# Shaping a minibinder for a PEP-utilising enzyme mobile domain

A histidine, whose ring offers both a flat face and hydrogen bonds, marks the binding site on this PEP-utilising enzyme mobile domain-containing protein from Actinomycetota.

The target sequence is: MSAVLGSGTTVFTNPPVTGIWRMLNTPDDVLSLMDESAEGVVAGVKDAGATFLAPIFDELTAVVCFSGTPMSHIGIVSREYRVPCIMATTLDPVPADGDMVEVNCSETIGTVTGLK

The starting minibinder, 94 residues long, is: SPWKNLSREEMREILLKGAEEMLKNVREKRSKGEEEKPFFTREQADFLLKHGLFAPVEPPLEEMTLEDVIEFMGFDSAEEMEKSLEENVKDLRQ

Predicted complex (target, then binder):
Amino acid sequence: MSAVLGSGTTVFTNPPVTGIWRMLNTPDDVLSLMDESAEGVVAGVKDAGATFLAPIFDELTAVVCFSGTPMSHIGIVSREYRVPCIMATTLDPVPADGDMVEVNCSETIGTVTGLK
Amino acid sequence: SPWKNLSREEMREILLKGAEEMLKNVREKRSKGEEEKPFFTREQADFLLKHGLFAPVEPPLEEMTLEDVIEFMGFDSAEEMEKSLEENVKDLRQ
Repeated sequence: MSAVLGSGTTVFTNPPVTGIWRMLNTPDDVLSLMDESAEGVVAGVKDAGATFLAPIFDELTAVVCFSGTPMSHIGIVSREYRVPCIMATTLDPVPADGDMVEVNCSETIGTVTGLK
Repeated sequence: SPWKNLSREEMREILLKGAEEMLKNVREKRSKGEEEKPFFTREQADFLLKHGLFAPVEPPLEEMTLEDVIEFMGFDSAEEMEKSLEENVKDLRQ
């Protein structure tokens, strides 16, 4: 069963991607993820200026940021690394860590869909 | 990636230094009424770019004011930015 969880502003156009959801709210969350691997991860991030994503940014499948704009730090970096990114995203509900999600940035409004 | 060959402790030290310097700068610029002066020193900007903590951008980091950095990092206010940095520093020091 799939359900659209919400949407935000697409930073740049990309085909849909699928990955495993992880909330990365603190620098320690990122460092802990590195002990496992960031490959295949769709990162949920609250702060658009979260510099602590730097160690893993280029390995992420997508970034879903709940604040900022495409011109914020995360938006700029995502475009440079070509990592699909949605900014100013509202989700209801927010996925649980480990949930499969689709991030669809094919249009100006990007969507996140749960894929359980 | 400049992070690929670093230990967890080395990565923590780099992230902490970046967050601590920005927090110090927010507090100093606000308390001294120097919000219109460059937020970063050249040395700080070089550090952030070298480690990929920030991307090259216009205006260059060394020319950004506090207001420029607040907007670039996606905050609504200096208070929100300071709080976020305080939380990050606290997390990294543990």

That histidine is the target's His73, which shares the site with hydrophobic and acidic residues. Each trial makes substitutions in the parent sequence, meaning the best binder so far. All structures and binding outcomes here are computer predictions, not measurements.

1. What do Trp3Lys and Asn88Ile do together? The binder's loop residue Trp3 rests on target Ala54 and Pro55, while Asn88, in helix 4, meets target Pro27 and Phe52. Predicted binding is about unchanged. Both replacements keep those contacts, suggesting that other hydrocarbon surfaces can serve here.

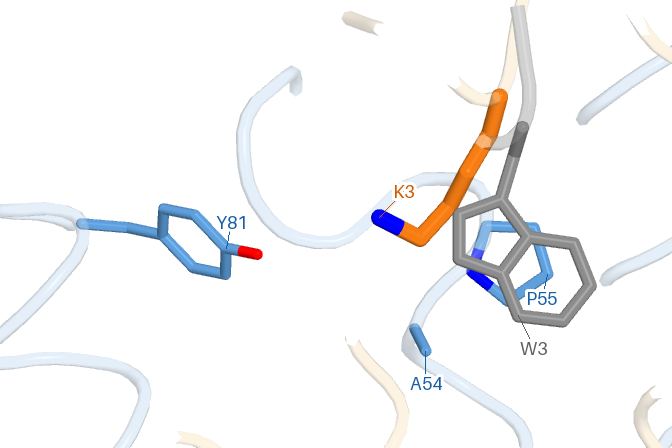
Trp3Lys is shown with the old side chain gray, the new one orange, and target Ala54, Pro55 and Tyr81 blue. Here and below, any dashes link polar atoms that lie close in one sampled model; the text counts only contacts that most of the models share.

2. How does the pair Phe54Tyr and Gly74Leu fare? Both sit in binder loops, Phe54 against target Thr51 and His73, and Gly74 grazing target Ala48, Gly68 and Ser72. The pair is expected to hurt. Leucine settles against glycine's neighbours, but tyrosine loses Thr51, and binder Ser84 loses its hydrogen bond to target Asp47. Either substitution could be responsible.

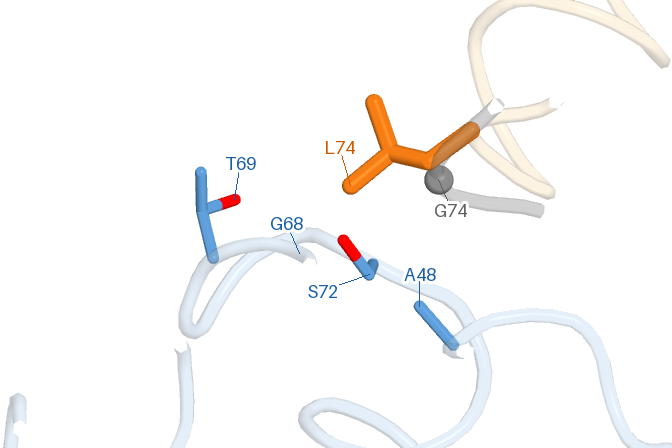
Gly74Leu appears beside target Ala48, Gly68, Thr69 and Ser72.

3. What about Gly74Ser alone, at the same light contact with target Ala48, Gly68 and Ser72? The model finds binding about as likely as before. The serine hydrogen-bonds to target Ser72, perhaps merely replacing a bond to water.

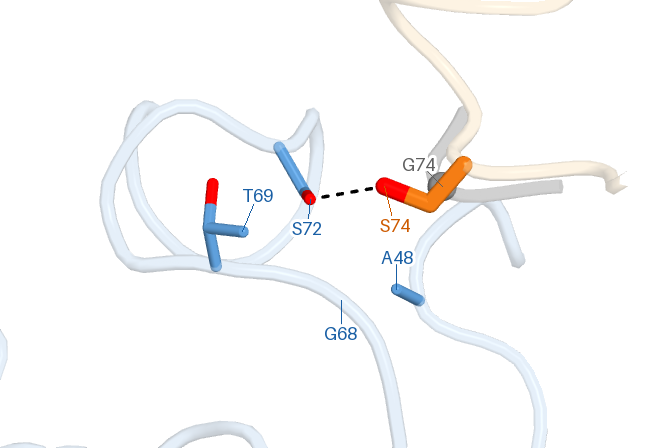
Gly74Ser is drawn with target Ala48, Gly68, Thr69 and Ser72.

4. What happens with Arg8Leu in helix 1? The arginine forms salt bridges with target Asp28 and Asp35, hydrogen-bonds to Ser32 and leans on Leu31. Expected binding holds roughly level. Leucine trades all of this for contact with target Met34, so hydrophobic burial may offset the lost polar interactions.

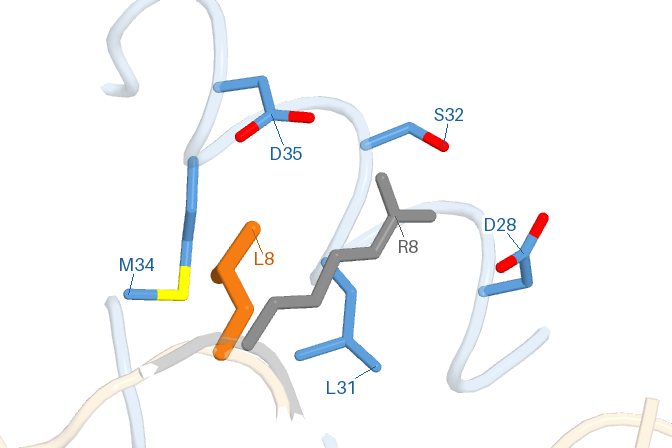
Arg8Leu faces target Asp28, Leu31, Ser32, Met34 and Asp35.

5. What comes of combining Ala55Pro and Lys90Ala? The binder's loop residue Ala55 only brushes target His73, Ile76, Val77 and Glu80, and Lys90, in helix 4, has no lasting target contact. This design is more likely to bind, by the model, and becomes the parent sequence. Proline nestles against target Ile76 and Val77 and may also stiffen the loop, though its effect cannot be separated from that of Lys90Ala.

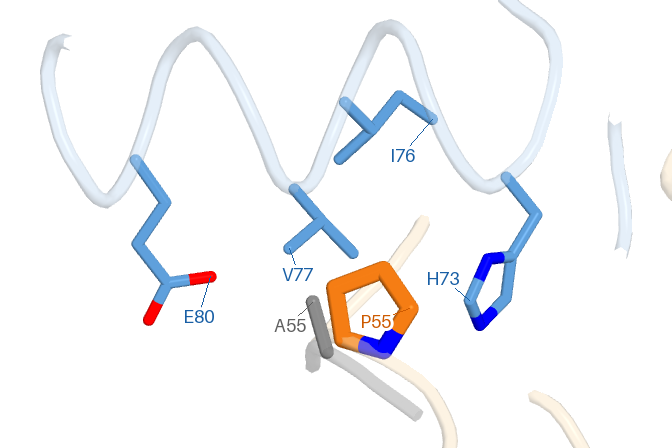
Ala55Pro is shown with target His73, Ile76, Val77 and Glu80.

6. How does Asn88Thr affect helix 4, where asparagine lies against target Pro27 and Phe52? It is expected to hurt. Threonine keeps Pro27 but loses Phe52. Isoleucine kept both in trial 1, so reach probably matters more here than polarity.

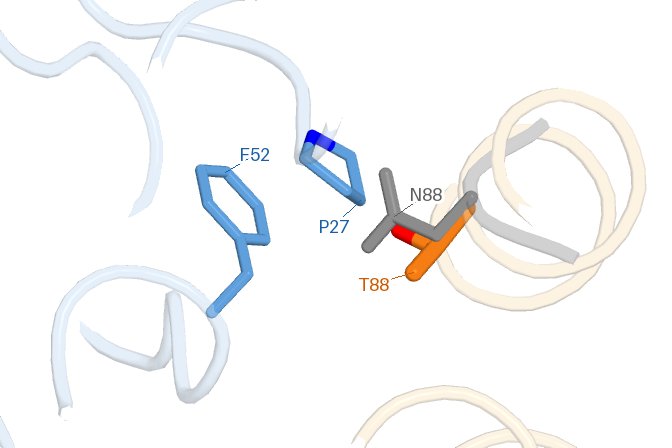
Asn88Thr appears with target Pro27 and Phe52.

7. What does Phe54Asn do where the binder's ring meets target Thr51 and His73? By the model, binding becomes less likely. Asparagine hydrogen-bonds to His73 but gives up the ring's packing, apparently a poor exchange.

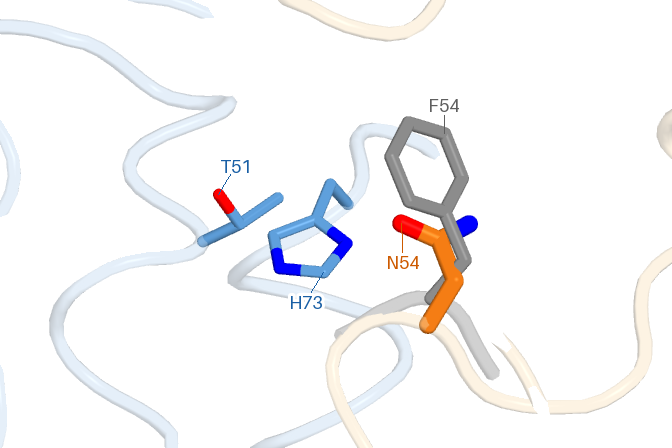
Phe54Asn is drawn beside target Thr51 and His73.

8. What follows from Met73Lys in helix 3? The binder's methionine lies against target Gly49, and their backbones share a hydrogen bond. The binding prediction hardly moves. Lysine keeps these contacts and adds hydrogen bonds to target Thr51, His73 and the Gly49 backbone, while binder Phe54 loses Thr51. That loss, or the cost of drawing a charge out of water, may cancel the gains.

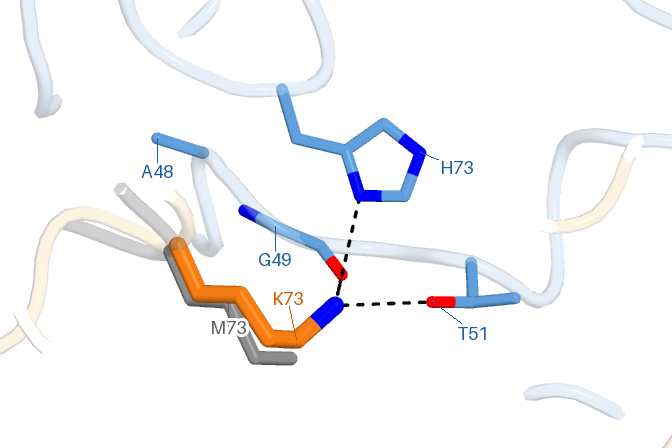
Met73Lys sits among target Ala48, Gly49, Thr51 and His73.

9. And Met73Val, at the same contact with target Gly49? This substitution is expected to hurt. Both the packing and the backbone bond survive, so the contacts offer no explanation. Valine branches next to the backbone, which may suit this helix poorly.

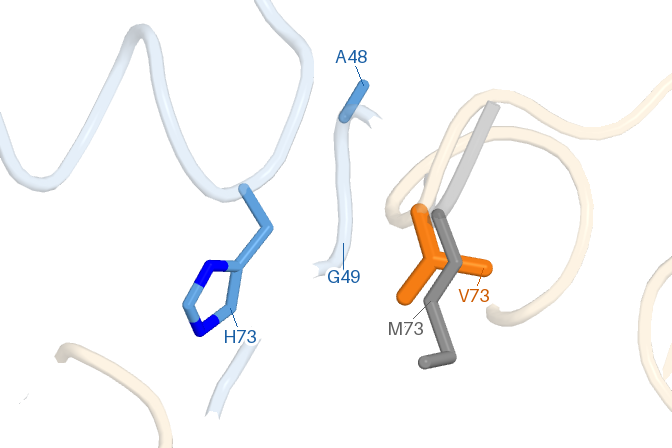
Met73Val is shown near target Ala48, Gly49 and His73.

10. How do Met73Ile and Phe75Glu fare together? Binder Met73 touches target Gly49, and the loop residue Phe75 just reaches target Asp47. The design is less likely to bind, by the model. Isoleucine keeps the Gly49 contacts, but glutamate puts a negative charge near Asp47, and binder Phe72 loses touch with target Ser72. Repulsion, valine-like branching or both could be at fault.

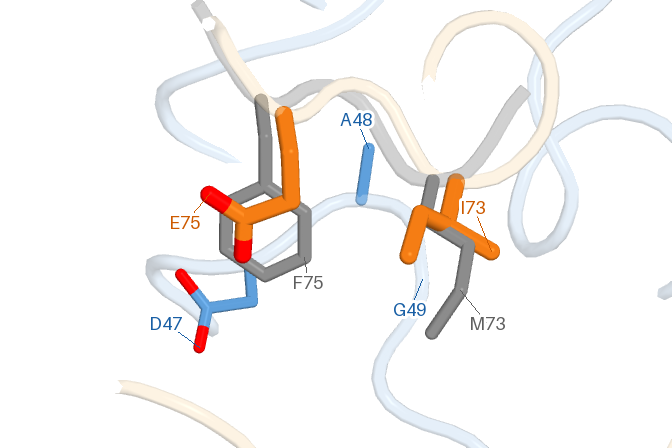
Met73Ile and Phe75Glu appear with target Asp47, Ala48 and Gly49.

11. What is the effect of Leu92Ile, where helix 4 rests on target Pro27? Predicted binding stays about the same. Isoleucine keeps that contact, probably thanks to its similar size, although binder Arg8 loses its bond to target Ser32 and binder Leu15 parts from target Pro55.

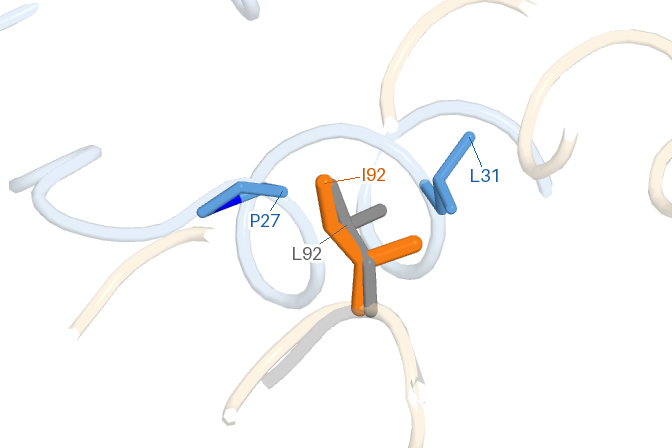
Leu92Ile is drawn with target Pro27 and Leu31.

12. What does Phe54Tyr do on its own, at the ring touching target Thr51 and His73? It is expected to hurt. Tyrosine keeps both contacts this time, while binder Met73 gains target His73 and binder Phe72 loses target Ser72. These shifts give no clear cause, but with the asparagine result, the outcome suggests a preference for a nonpolar side chain.

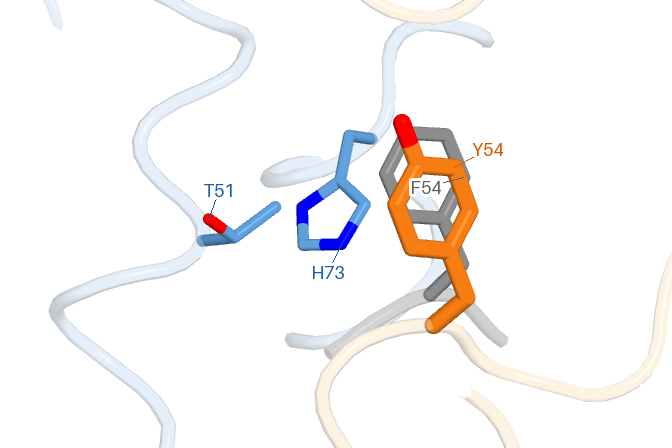
Phe54Tyr sits beside target Thr51 and His73.

13. How does Leu92Phe play out at leucine's contact with target Pro27? The model makes this design far less likely to bind. The ring still touches Pro27, and binder Arg8 loses its bond to target Ser32, but that loss was tolerated in trial 11. The contacts leave the large drop unexplained, though the ring may be too bulky.

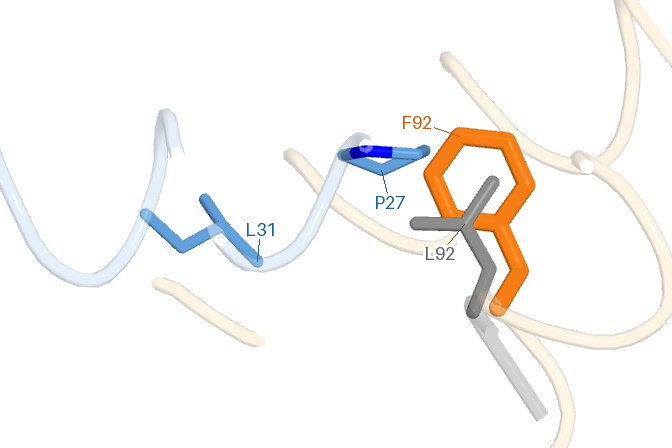
Leu92Phe is shown with target Pro27 and Leu31.

14. What about Met73Phe, replacing the methionine against target Gly49? It is expected to hurt a great deal. Phenylalanine retains the Gly49 interactions and also presses on target Thr51 and His73. Those are binder Phe54's partners too, so another rigid ring may crowd the area.

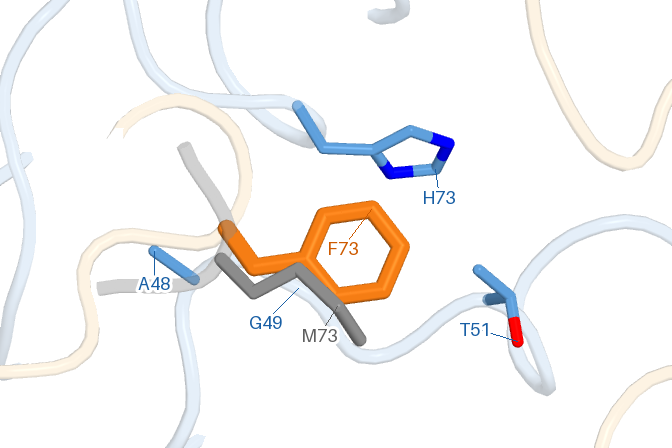
Met73Phe appears among target Ala48, Gly49, Thr51 and His73.

15. What happens with Asn5Lys, at a binder loop position with no persistent target contact? It is expected to help, and joins the parent sequence. Lys5 makes no lasting contact either, but its neighbour Lys4 gains a salt bridge to target Glu59. The substitution may reposition the loop or add attraction to this acidic target.

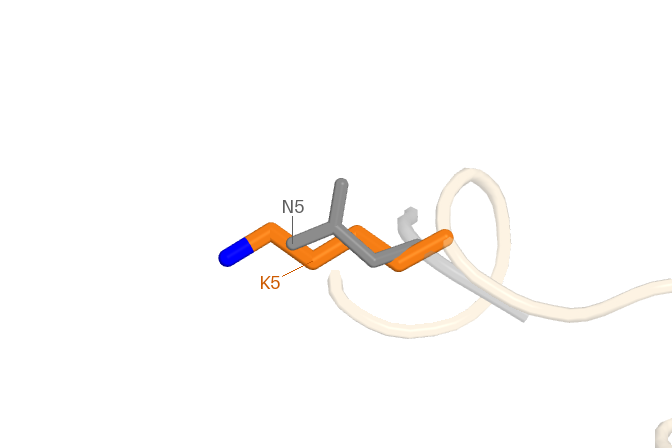
Asn5Lys is shown with no target residue close enough to draw.

16. What does Phe72Tyr do in helix 3? The phenylalanine lies against target Ser72, His73 and Ile76, and shares a backbone hydrogen bond with His73. Binding is more likely, by the model, and the substitution is kept. Tyrosine retains the backbone bond and the His73 and Ile76 packing, and adds a hydrogen bond to His73. This seems to outweigh nearby losses: binder Leu53 and Phe54 let go of target His73, and binder Pro55 of target Ile76.

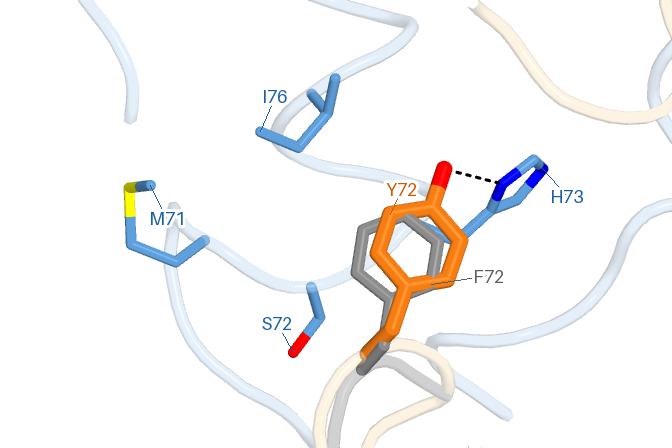
Phe72Tyr is drawn with target Met71, Ser72, His73 and Ile76.

The best design overall carries Asn5Lys, Ala55Pro, Phe72Tyr and Lys90Ala. By the model, it is far more likely to bind than the starting design, and its interface is predicted with confidence.

Its sequence is: SPWKKLSREEMREILLKGAEEMLKNVREKRSKGEEEKPFFTREQADFLLKHGLFPPVEPPLEEMTLEDVIEYMGFDSAEEMEKSLEENVADLRQ

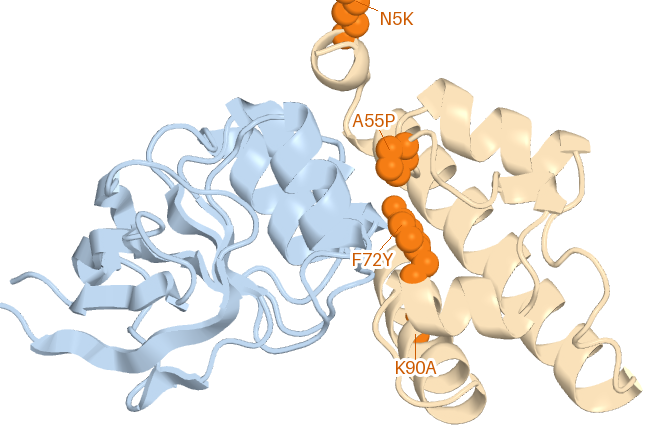
The final complex has the target in pale blue, the binder in pale orange and the changed side chains as orange spheres.

What does this target want from a binder? Around target His73, the predictions favor tyrosine at binder position 72, phenylalanine at 54, and a flexible, unbranched side chain at 73, whose backbone bonds to target Gly49. They also favor proline at 55 against target Val77, tested only alongside alanine at 90, and lysine at 5, beside the salt bridge to target Glu59.

Elsewhere, binder Met11 and Leu15 cover the target's hydrophobic Leu31, Met34, Phe52 and Pro55. Near target Pro27, the predictions favor leucine or isoleucine at binder position 92 and enough reach at 88 to meet target Phe52. They weigh most heavily against phenylalanine at binder positions 73 and 92, and also against valine at 73, threonine at 88 and polar groups at 54.